# Side-chain substitutions in a minibinder against a DUF1893 protein

The target is a DUF1893 domain-containing protein from Bacillota, or possibly one domain of it.

Target sequence: MDILEYGKEQLIERDLNLLVLKEDKEIVFQSNKMGILPMYEFYRLNFEEEVYVIDKFIGLGASRLLLNSKSKLMGLFTFVISKDAKELLKDNNIEVVKEREVEKILNKDKTDFCPIEKLSMENEKFDVFLEKLEEFIGKMKQK

Starting minibinder: NEELAELKALLESRGYSEEQTDQRVSDLAFMYEEEGISPESIVEILGVEDEDMLRLFRKQIENQQ

The predicted pose of the binder on its target:
């Protein structure tokens, strides 16, 4: 069975939002947290081996984290991807296996992109994006 | 309250278990409250695009205020 198809089945069976596998099917990260937190937490592991990533949803923020991860990305599947994230990944020679594409991820009043998309668009340098993302995450009400 | 119960009933009618339903409600609230994403985009991301789901989600958000 293809490793991405195996991972897709495992993501569903385990009710996860992010699953990161090695080629031998070892799980190096899994999370059922929502939004940017799973990819951010995986990024922070600084895991340096070859990985296959299976996700529920990939926007620009998750794409930026993945592209700047120390892991070597060998395959990527997601159920949903934003148009801008797909284009960013393609420009970096990553062809995403996906089921659906969405045009935009809008903020609460639909006047602009949501906060994390905006942070990614406004901050070309990854280090600046990451700093602002961490400030955003630090303001989340976590219990 | 009644809006939350109605949302849970809709999710359960779509085949979610009670535990999955509770998690989905929590996920919806998190994306709205903490990540600042519109209800429309949240429903689209989660793959539950229909008018009843969006209406109930909006009502649930209003009751939490």
């Amino acid at each position: 069975m293809d490793i991405l198809e195996y991972g897709k089945e495992q993501l569903i069976e385990r009710d996860l939002n992010l699953l990161v596998l090695k080629e031998d099917k070892e799980i190096v990260f899994q999370s059922n947290k929502m939004g940017i937190l799973p990819m951010y937490e995986f990024y922070r592991l600084n895991f340096e081996e070859e990985v296959y990533v299976i996700d529920k949803f990939i926007g620009l923020g998750a794409s930026r984290l993945l592209l700047n991860s120390k892991s070597k990305l060998m395959g990527l599947f997601t159920f949903v991807i934003s148009k801008d994230a797909k284009e960013l990944l393609k420009d970096n020679n990553i062809e995403v296996v996906k089921e659906r594409e969405v045009e935009k991820i809008l903020n609460k009043d639909k006047t602009d992109f949501c906060p994390i998309e905006k942070l990614s668009m406004e901050n070309e340098k990854f280090d600046v994006f990451l700093e602002k993302l961490e400030e955003f995450i630090g303001k989340m009400k976590q219990k | 309250n009644e809006e939350l119960a109605e949302l849970k009933a809709l999710l359960e009618s779509r085949g979610y278990s009670e535990e999955q339903t509770d998690q989905r409600v929590s996920d919806l609230a998190f994306m709205y409250e903490e990540e600042g994403i519109s209800p429309e985009s949240i429903v689209e991301i989660l793959g539950v695009e229909d008018e009843d789901m969006l209406r109930l989600f909006r009502k649930q958000i209003e009751n939490q205020q």

All structures and changes in binding described here are computed, not measured.

## 1. Asp27→Leu + Glu40→Ser

Binder Asp27 rests on target Met34, and binder Glu40 forms a salt bridge with target Lys110. With both replaced, predicted binding falls far below that of the working design, initially the starting sequence. Leu27 still meets Met34, but Ser40 only grazes Lys110. Losing the charge pair may contribute, although the two substitutions cannot be separated.

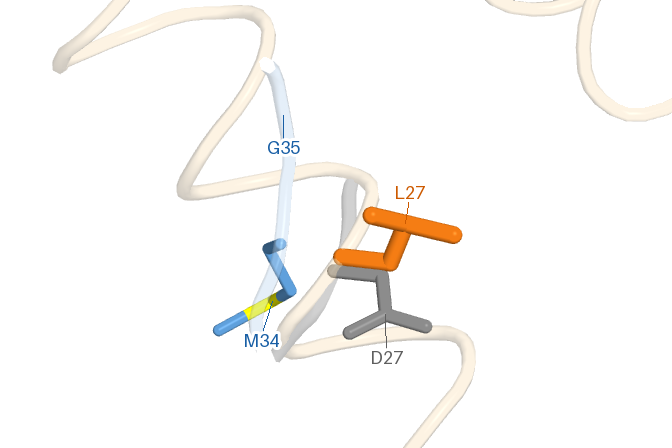
Asp27→Leu beside target Met34 and Gly35, with the old side chain gray, the new one orange and target residues blue. Each close-up shows one of several predicted models, with close polar atoms joined by dashes; the text counts only contacts that most of the models share.

## 2. Phe30→Leu + Gly36→Lys

Binder Phe30 lies against target Met34, Leu37 and Met140, while Gly36 makes a backbone hydrogen bond with target Lys108. The variant is predicted to bind much less strongly than the working design. Leu30 reaches only Met34. Lys36 keeps the bond and touches target Pro115, but brings a positive charge near Lys108. Reduced hydrophobic contact and repulsion are both plausible costs.

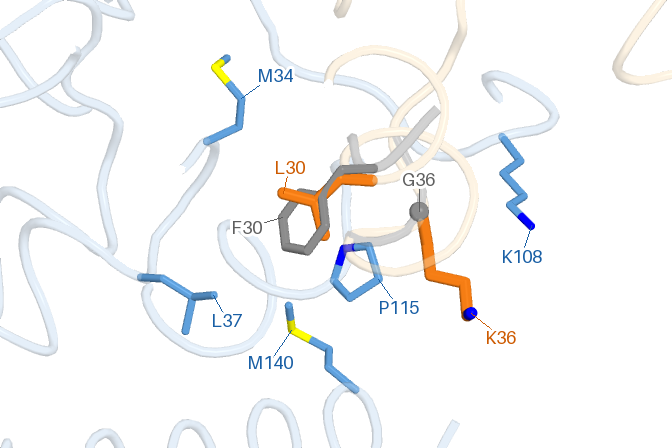
Phe30→Leu + Gly36→Lys, with target Met34, Leu37, Lys108, Pro115 and Met140.

## 3. Glu35→Lys + Arg58→Met

Binder Glu35 contacts target Gly35, Ile116 and Met140 and hydrogen-bonds to the backbone of Ile36. Binder Arg58 sits near the like-charged target Lys110. In silico, affinity declines steeply, and no reliable complex emerges. Lysine cannot accept a hydrogen bond as glutamate does, which makes position 35 the likelier cause.

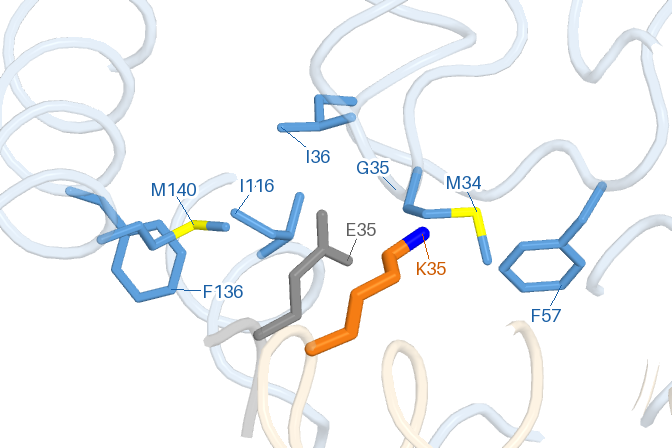
Glu35→Lys among target residues including Gly35, Ile36, Ile116 and Met140.

## 4. Tyr32→Gln + Ser41→Phe

Binder Tyr32 leans on target Lys108, and Ser41 touches target Ile105 and hydrogen-bonds to the Leu106 backbone. Predicted binding drops sharply, leaving the binder's placement uncertain. Phenylalanine removes a hydroxyl and may crowd the target backbone, while glutamine gives up the ring beside Lys108.

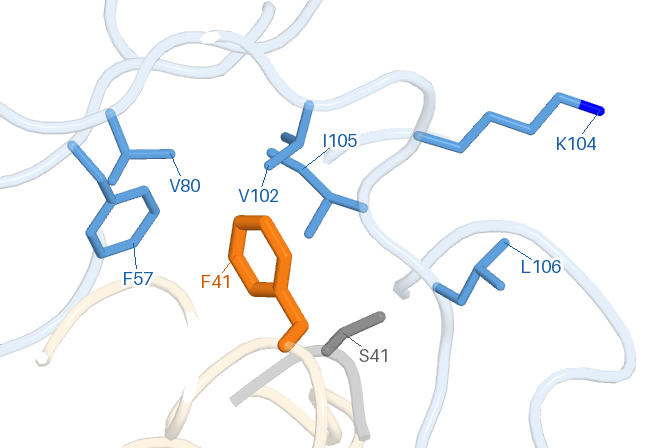
Ser41→Phe near target Phe57, Lys104, Ile105 and Leu106.

## 5. Glu34→Tyr + Ile45→Trp

Binder Glu34 touches target Met140, and Ile45 sits against target Phe57 and Ile105. This variant is expected to bind far more weakly than the working design. Without a dependable structure, it is only an inference that one or both rings are too bulky.

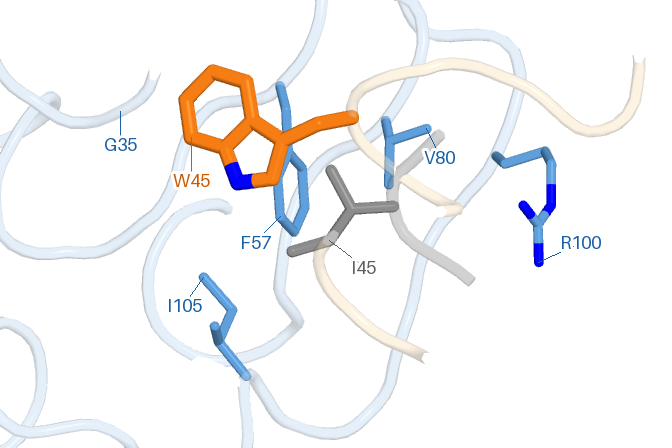
Ile45→Trp near target Phe57, Val80 and Ile105.

## 6. Glu40→Lys + Leu46→Ala

Binder Glu40 pairs with target Lys110, whereas Leu46 only brushes target Met34. Computed affinity declines relative to the working design. Neither new residue holds a steady target contact, and binder Glu44 leaves target Val102. As in trial 1, the setback accompanies loss of the Lys110 salt bridge, though shortening Leu46 could also loosen the binder's own packing.

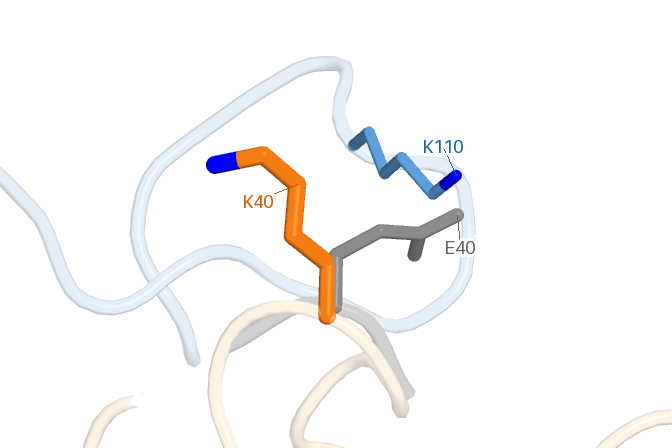
Glu40→Lys beside target Lys110.

## 7. Ile37→Lys + Pro39→Glu

Binder Ile37 nestles against target Ile105 and Cys114, while Pro39 has no lasting target contact. Predicted binding goes down. Lys37 reaches the same residues, Glu39 reaches none, and binder Glu35 loses target Met140. A charge may suit this nonpolar patch poorly, or removing proline may alter the start of the binder's third helix.

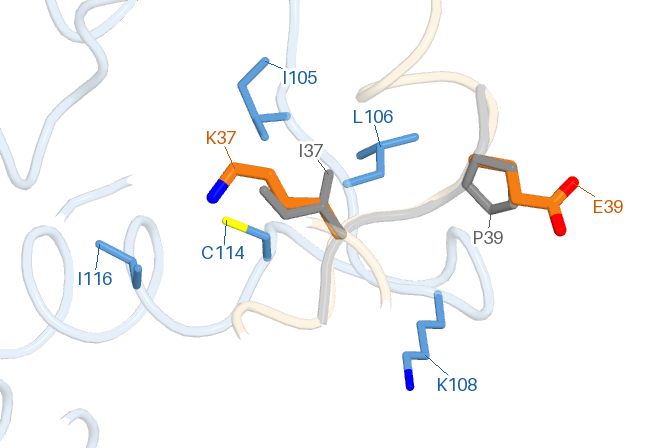
Ile37→Lys + Pro39→Glu, with target Ile105, Leu106, Cys114 and Ile116.

## 8. Asp27→Glu + Ser41→Asn

Binder Asp27 touches only target Met34, and Ser41 contacts target Ile105 and the Leu106 backbone. The variant is predicted to bind more strongly and becomes the working design. Both residues keep their contacts. Glu27 adds a hydrogen bond to target Asn17 and a salt bridge with Lys56, while Asn41 adds a bond to the Lys104 backbone. Binder Gln23 also gains a bond to the target Asn32 backbone. Slightly longer polar side chains apparently reach more partners, although neither can be credited alone.

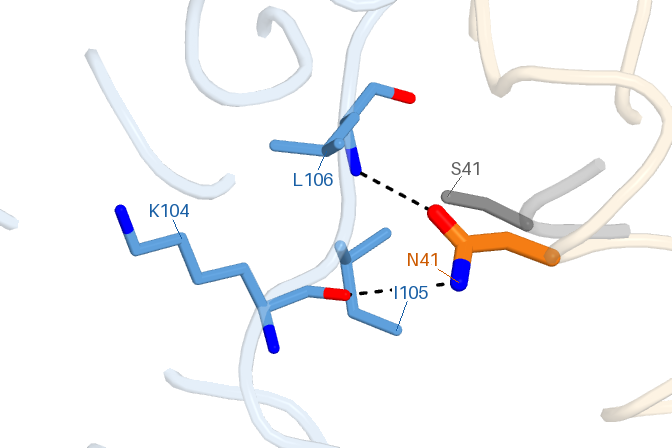
Ser41→Asn beside target Lys104, Ile105 and Leu106.

## 9. Glu27→Ala + Leu46→Lys

Binder Glu27 engages target Asn17, Met34 and Lys56, and Leu46 now grazes Lys56. Modelled affinity falls far below that of the working design, with no convincing placement. Alanine cannot make the glutamate's polar bonds, and Lys46 could bring a repelling charge toward Lys56.

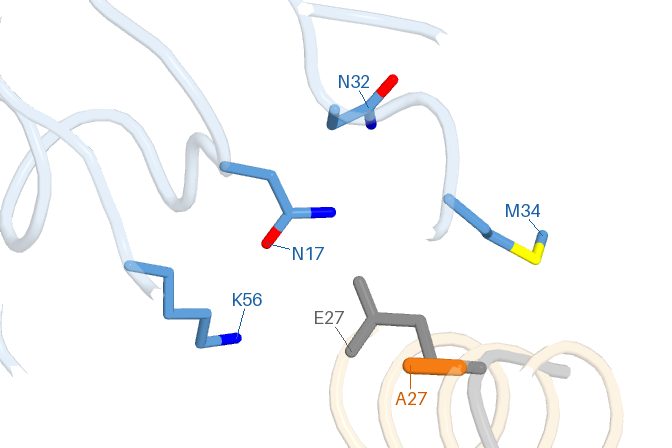
Glu27→Ala laid onto the earlier design's pose, with target Asn17, Asn32, Met34 and Lys56.

## 10. Tyr32→Phe + Ser38→Glu

Binder Tyr32 rests on target Lys108, while Ser38 touches target Lys110 and shares a backbone hydrogen bond with Leu106. Predicted binding is much reduced, and the complex is poorly defined. Phenylalanine removes only a hydroxyl, so the larger, charged Glu38 may be the greater disturbance in this closely apposed loop.

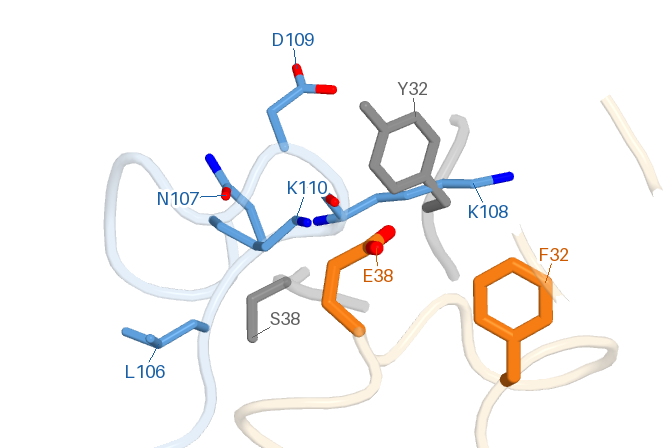
Tyr32→Phe + Ser38→Glu along target residues Leu106 to Lys110.

## 11. Met31→Phe + Val43→Leu

Neither binder Met31 nor Val43 steadily contacts the target in the working design. The variant is predicted to bind more strongly, and both substitutions are carried forward. Phe31 settles against target Gly35, where the absence of a side chain may leave room for a flat ring. Leu43 makes no steady target contact, but could contribute through the binder's fold.

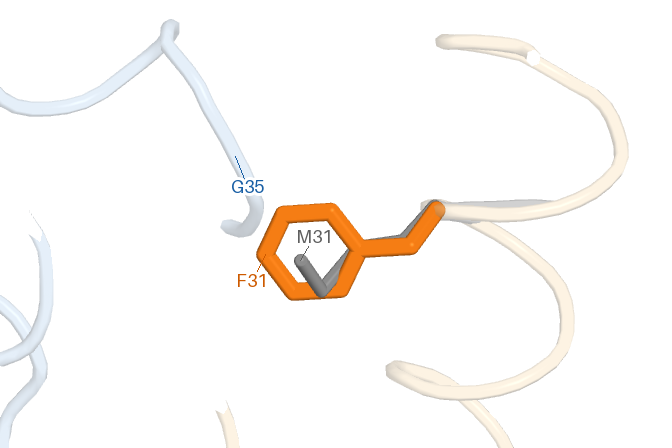
Met31→Phe beside target Gly35.

## 12. Phe30→Trp + Asn41→Arg

Binder Phe30 now spans target Met34, Gly35, Leu37, Met140 and Gln142, and Asn41 bonds to the backbones of target Lys104 and Leu106. In silico, affinity declines sharply and no trustworthy arrangement is found. Both replacements are larger and may overfill closely fitted sites.

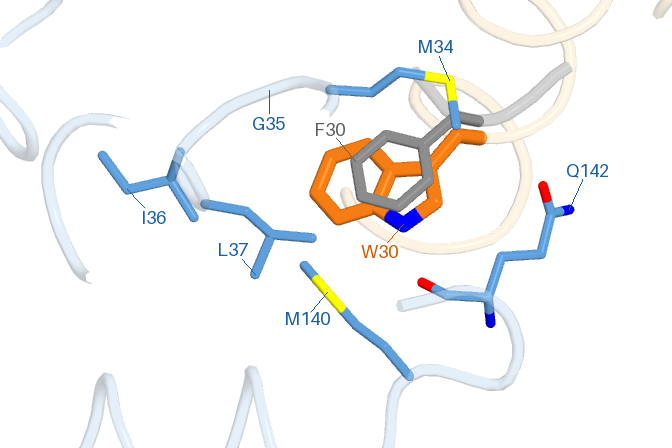
Phe30→Trp laid onto the earlier design's pose, with target Met34, Leu37, Met140 and Gln142.

## 13. Glu12→Arg + Glu33→Asp

Binder Glu12 has no steady target contact, while Glu33 forms a salt bridge with target Lys108. Predicted binding is essentially flat, so the working design stands. Arg12 also stays clear, and the shorter Asp33 scarcely reaches Lys108, suggesting that this bridge contributes little.

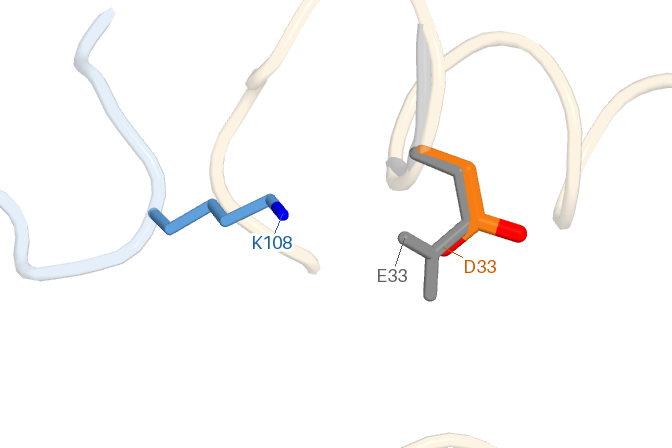
Glu33→Asp beside target Lys108.

## 14. Tyr32→Arg + Ile37→Lys

Binder Tyr32 lies along target Lys108 and shares a hydrogen bond with it involving the backbone, while Ile37 covers target Ile105 and Cys114. The variant is expected to bind much less strongly, and its position is unresolved. Lys37 already accompanied a decline in trial 7, and Arg32 replaces the ring with a charge that Lys108 could repel.

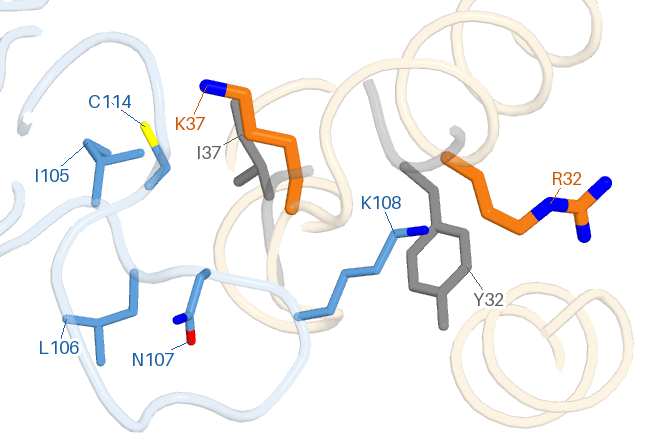
Tyr32→Arg + Ile37→Lys laid onto the earlier design's pose, with target Ile105, Lys108 and Cys114.

## 15. Tyr32→Glu + Ile45→Arg

Binder Tyr32 contacts target Lys108, and Ile45 contacts target Phe57. Computed affinity falls steeply, without a credible complex. Any attraction between Glu32 and Lys108 appears insufficient. Arginine, like tryptophan earlier, may be too large for position 45, and it also brings charge to a hydrophobic site.

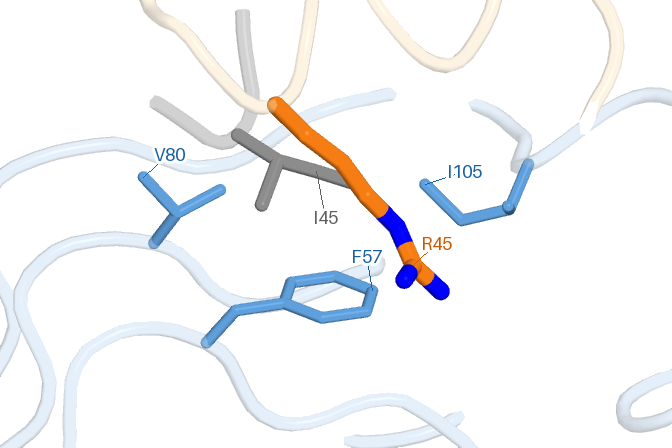
Ile45→Arg laid onto the earlier design's pose, with target Phe57, Val80 and Ile105.

## 16. Asp22→Lys + Ser26→Glu

Binder Asp22 has no stable target partner, and Ser26 just skims target Met34. Predicted binding is about level with the working design, which is retained. Lys22 remains unengaged, while Glu26 lies more fully against Met34, apparently to little net effect.

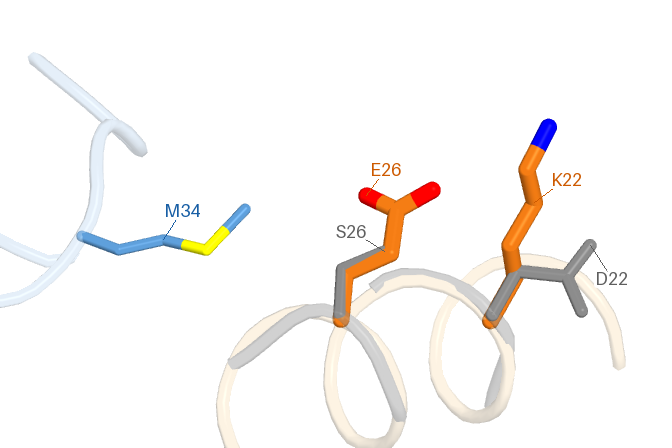
Asp22→Lys + Ser26→Glu, with target Met34.

## 17. Gln23→Leu + Phe31→Glu

Binder Gln23 hydrogen-bonds to the target Asn32 backbone, and Phe31 covers target Gly35. The variant is predicted to bind far less strongly, with no well-defined placement. Leucine's side chain cannot form that bond, and glutamate puts a charge where a nonpolar ring sat. Either could be responsible.

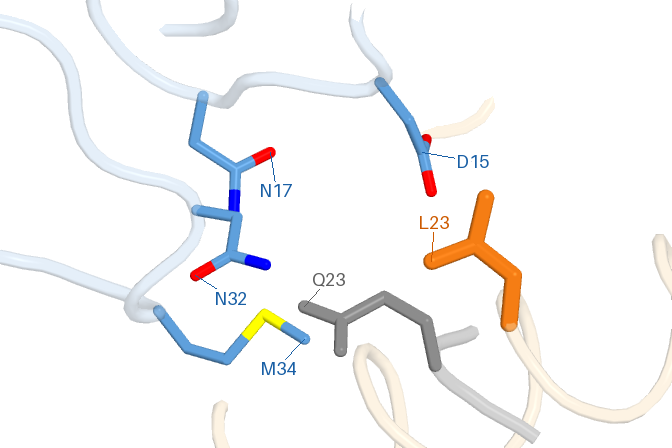
Gln23→Leu near target Asp15, Asn17, Asn32 and Met34.

## 18. Gln23→Asn + Arg58→Glu

Binder Gln23 bonds to the target Asn32 backbone, while Arg58 lies near target Lys110. In silico, affinity is on par with the working design, and neither substitution is kept. Asn23 bonds to target Asp15 instead, perhaps an even exchange. Glu58 removes the like-charge pairing but finds no partner, and binder Glu40 loses its packing against Lys110.

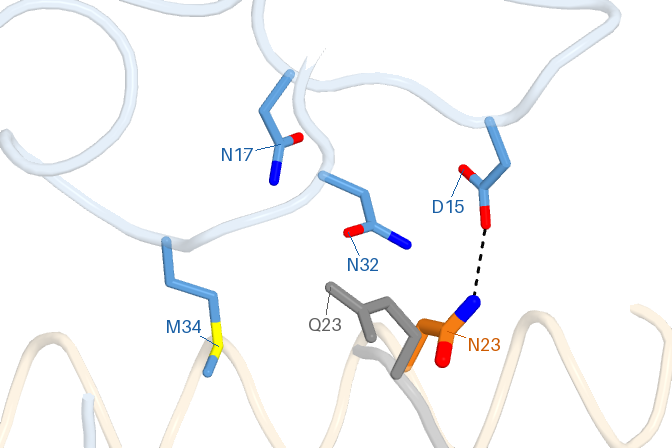
Gln23→Asn near target Asp15, Asn17, Asn32 and Met34.

## What the predictions favor

The best design is that of trial 11, carrying Asp27→Glu + Met31→Phe + Ser41→Asn + Val43→Leu. It is predicted to bind far better than the starting design, with a confidently modelled interface.

Final sequence: NEELAELKALLESRGYSEEQTDQRVSELAFFYEEEGISPENILEILGVEDEDMLRLFRKQIENQQ

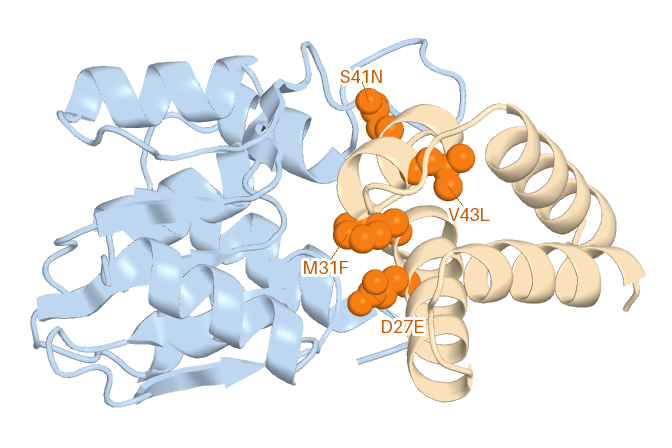
The final complex, with the target pale blue, the binder pale orange and side chains that differ from the start as orange spheres.

Because substitutions came in pairs, preferences at single positions remain inferences. The predictions favor fitted nonpolar side chains on the binder: phenylalanine at 30 over target Met34, Leu37 and Met140, phenylalanine at 31 over Gly35, isoleucine at 37 against Ile105 and Cys114, and isoleucine at 45 against Phe57.

Around these, they favor polar binder residues of suitable reach: Glu27 toward target Asn17, Glu35 toward the Ile36 backbone, Asn41 toward the Lys104 and Leu106 backbones, Glu40 opposite Lys110, and an amide at 23. Binder Gly36 and Ser38, which pair backbone to backbone with target Lys108 and Leu106, appear best left small. Every variant lacking binder Tyr32 fares much worse.

The predictions disfavor extra bulk at binder positions 30, 41 and 45, charge at 31, 37 and 45, and positive residues facing target Lys56, Lys108 or Lys110, although removing the binder's existing Arg58 brings no evident gain. Binder positions 12, 22, 26 and 33 appear tolerant of the substitutions tried.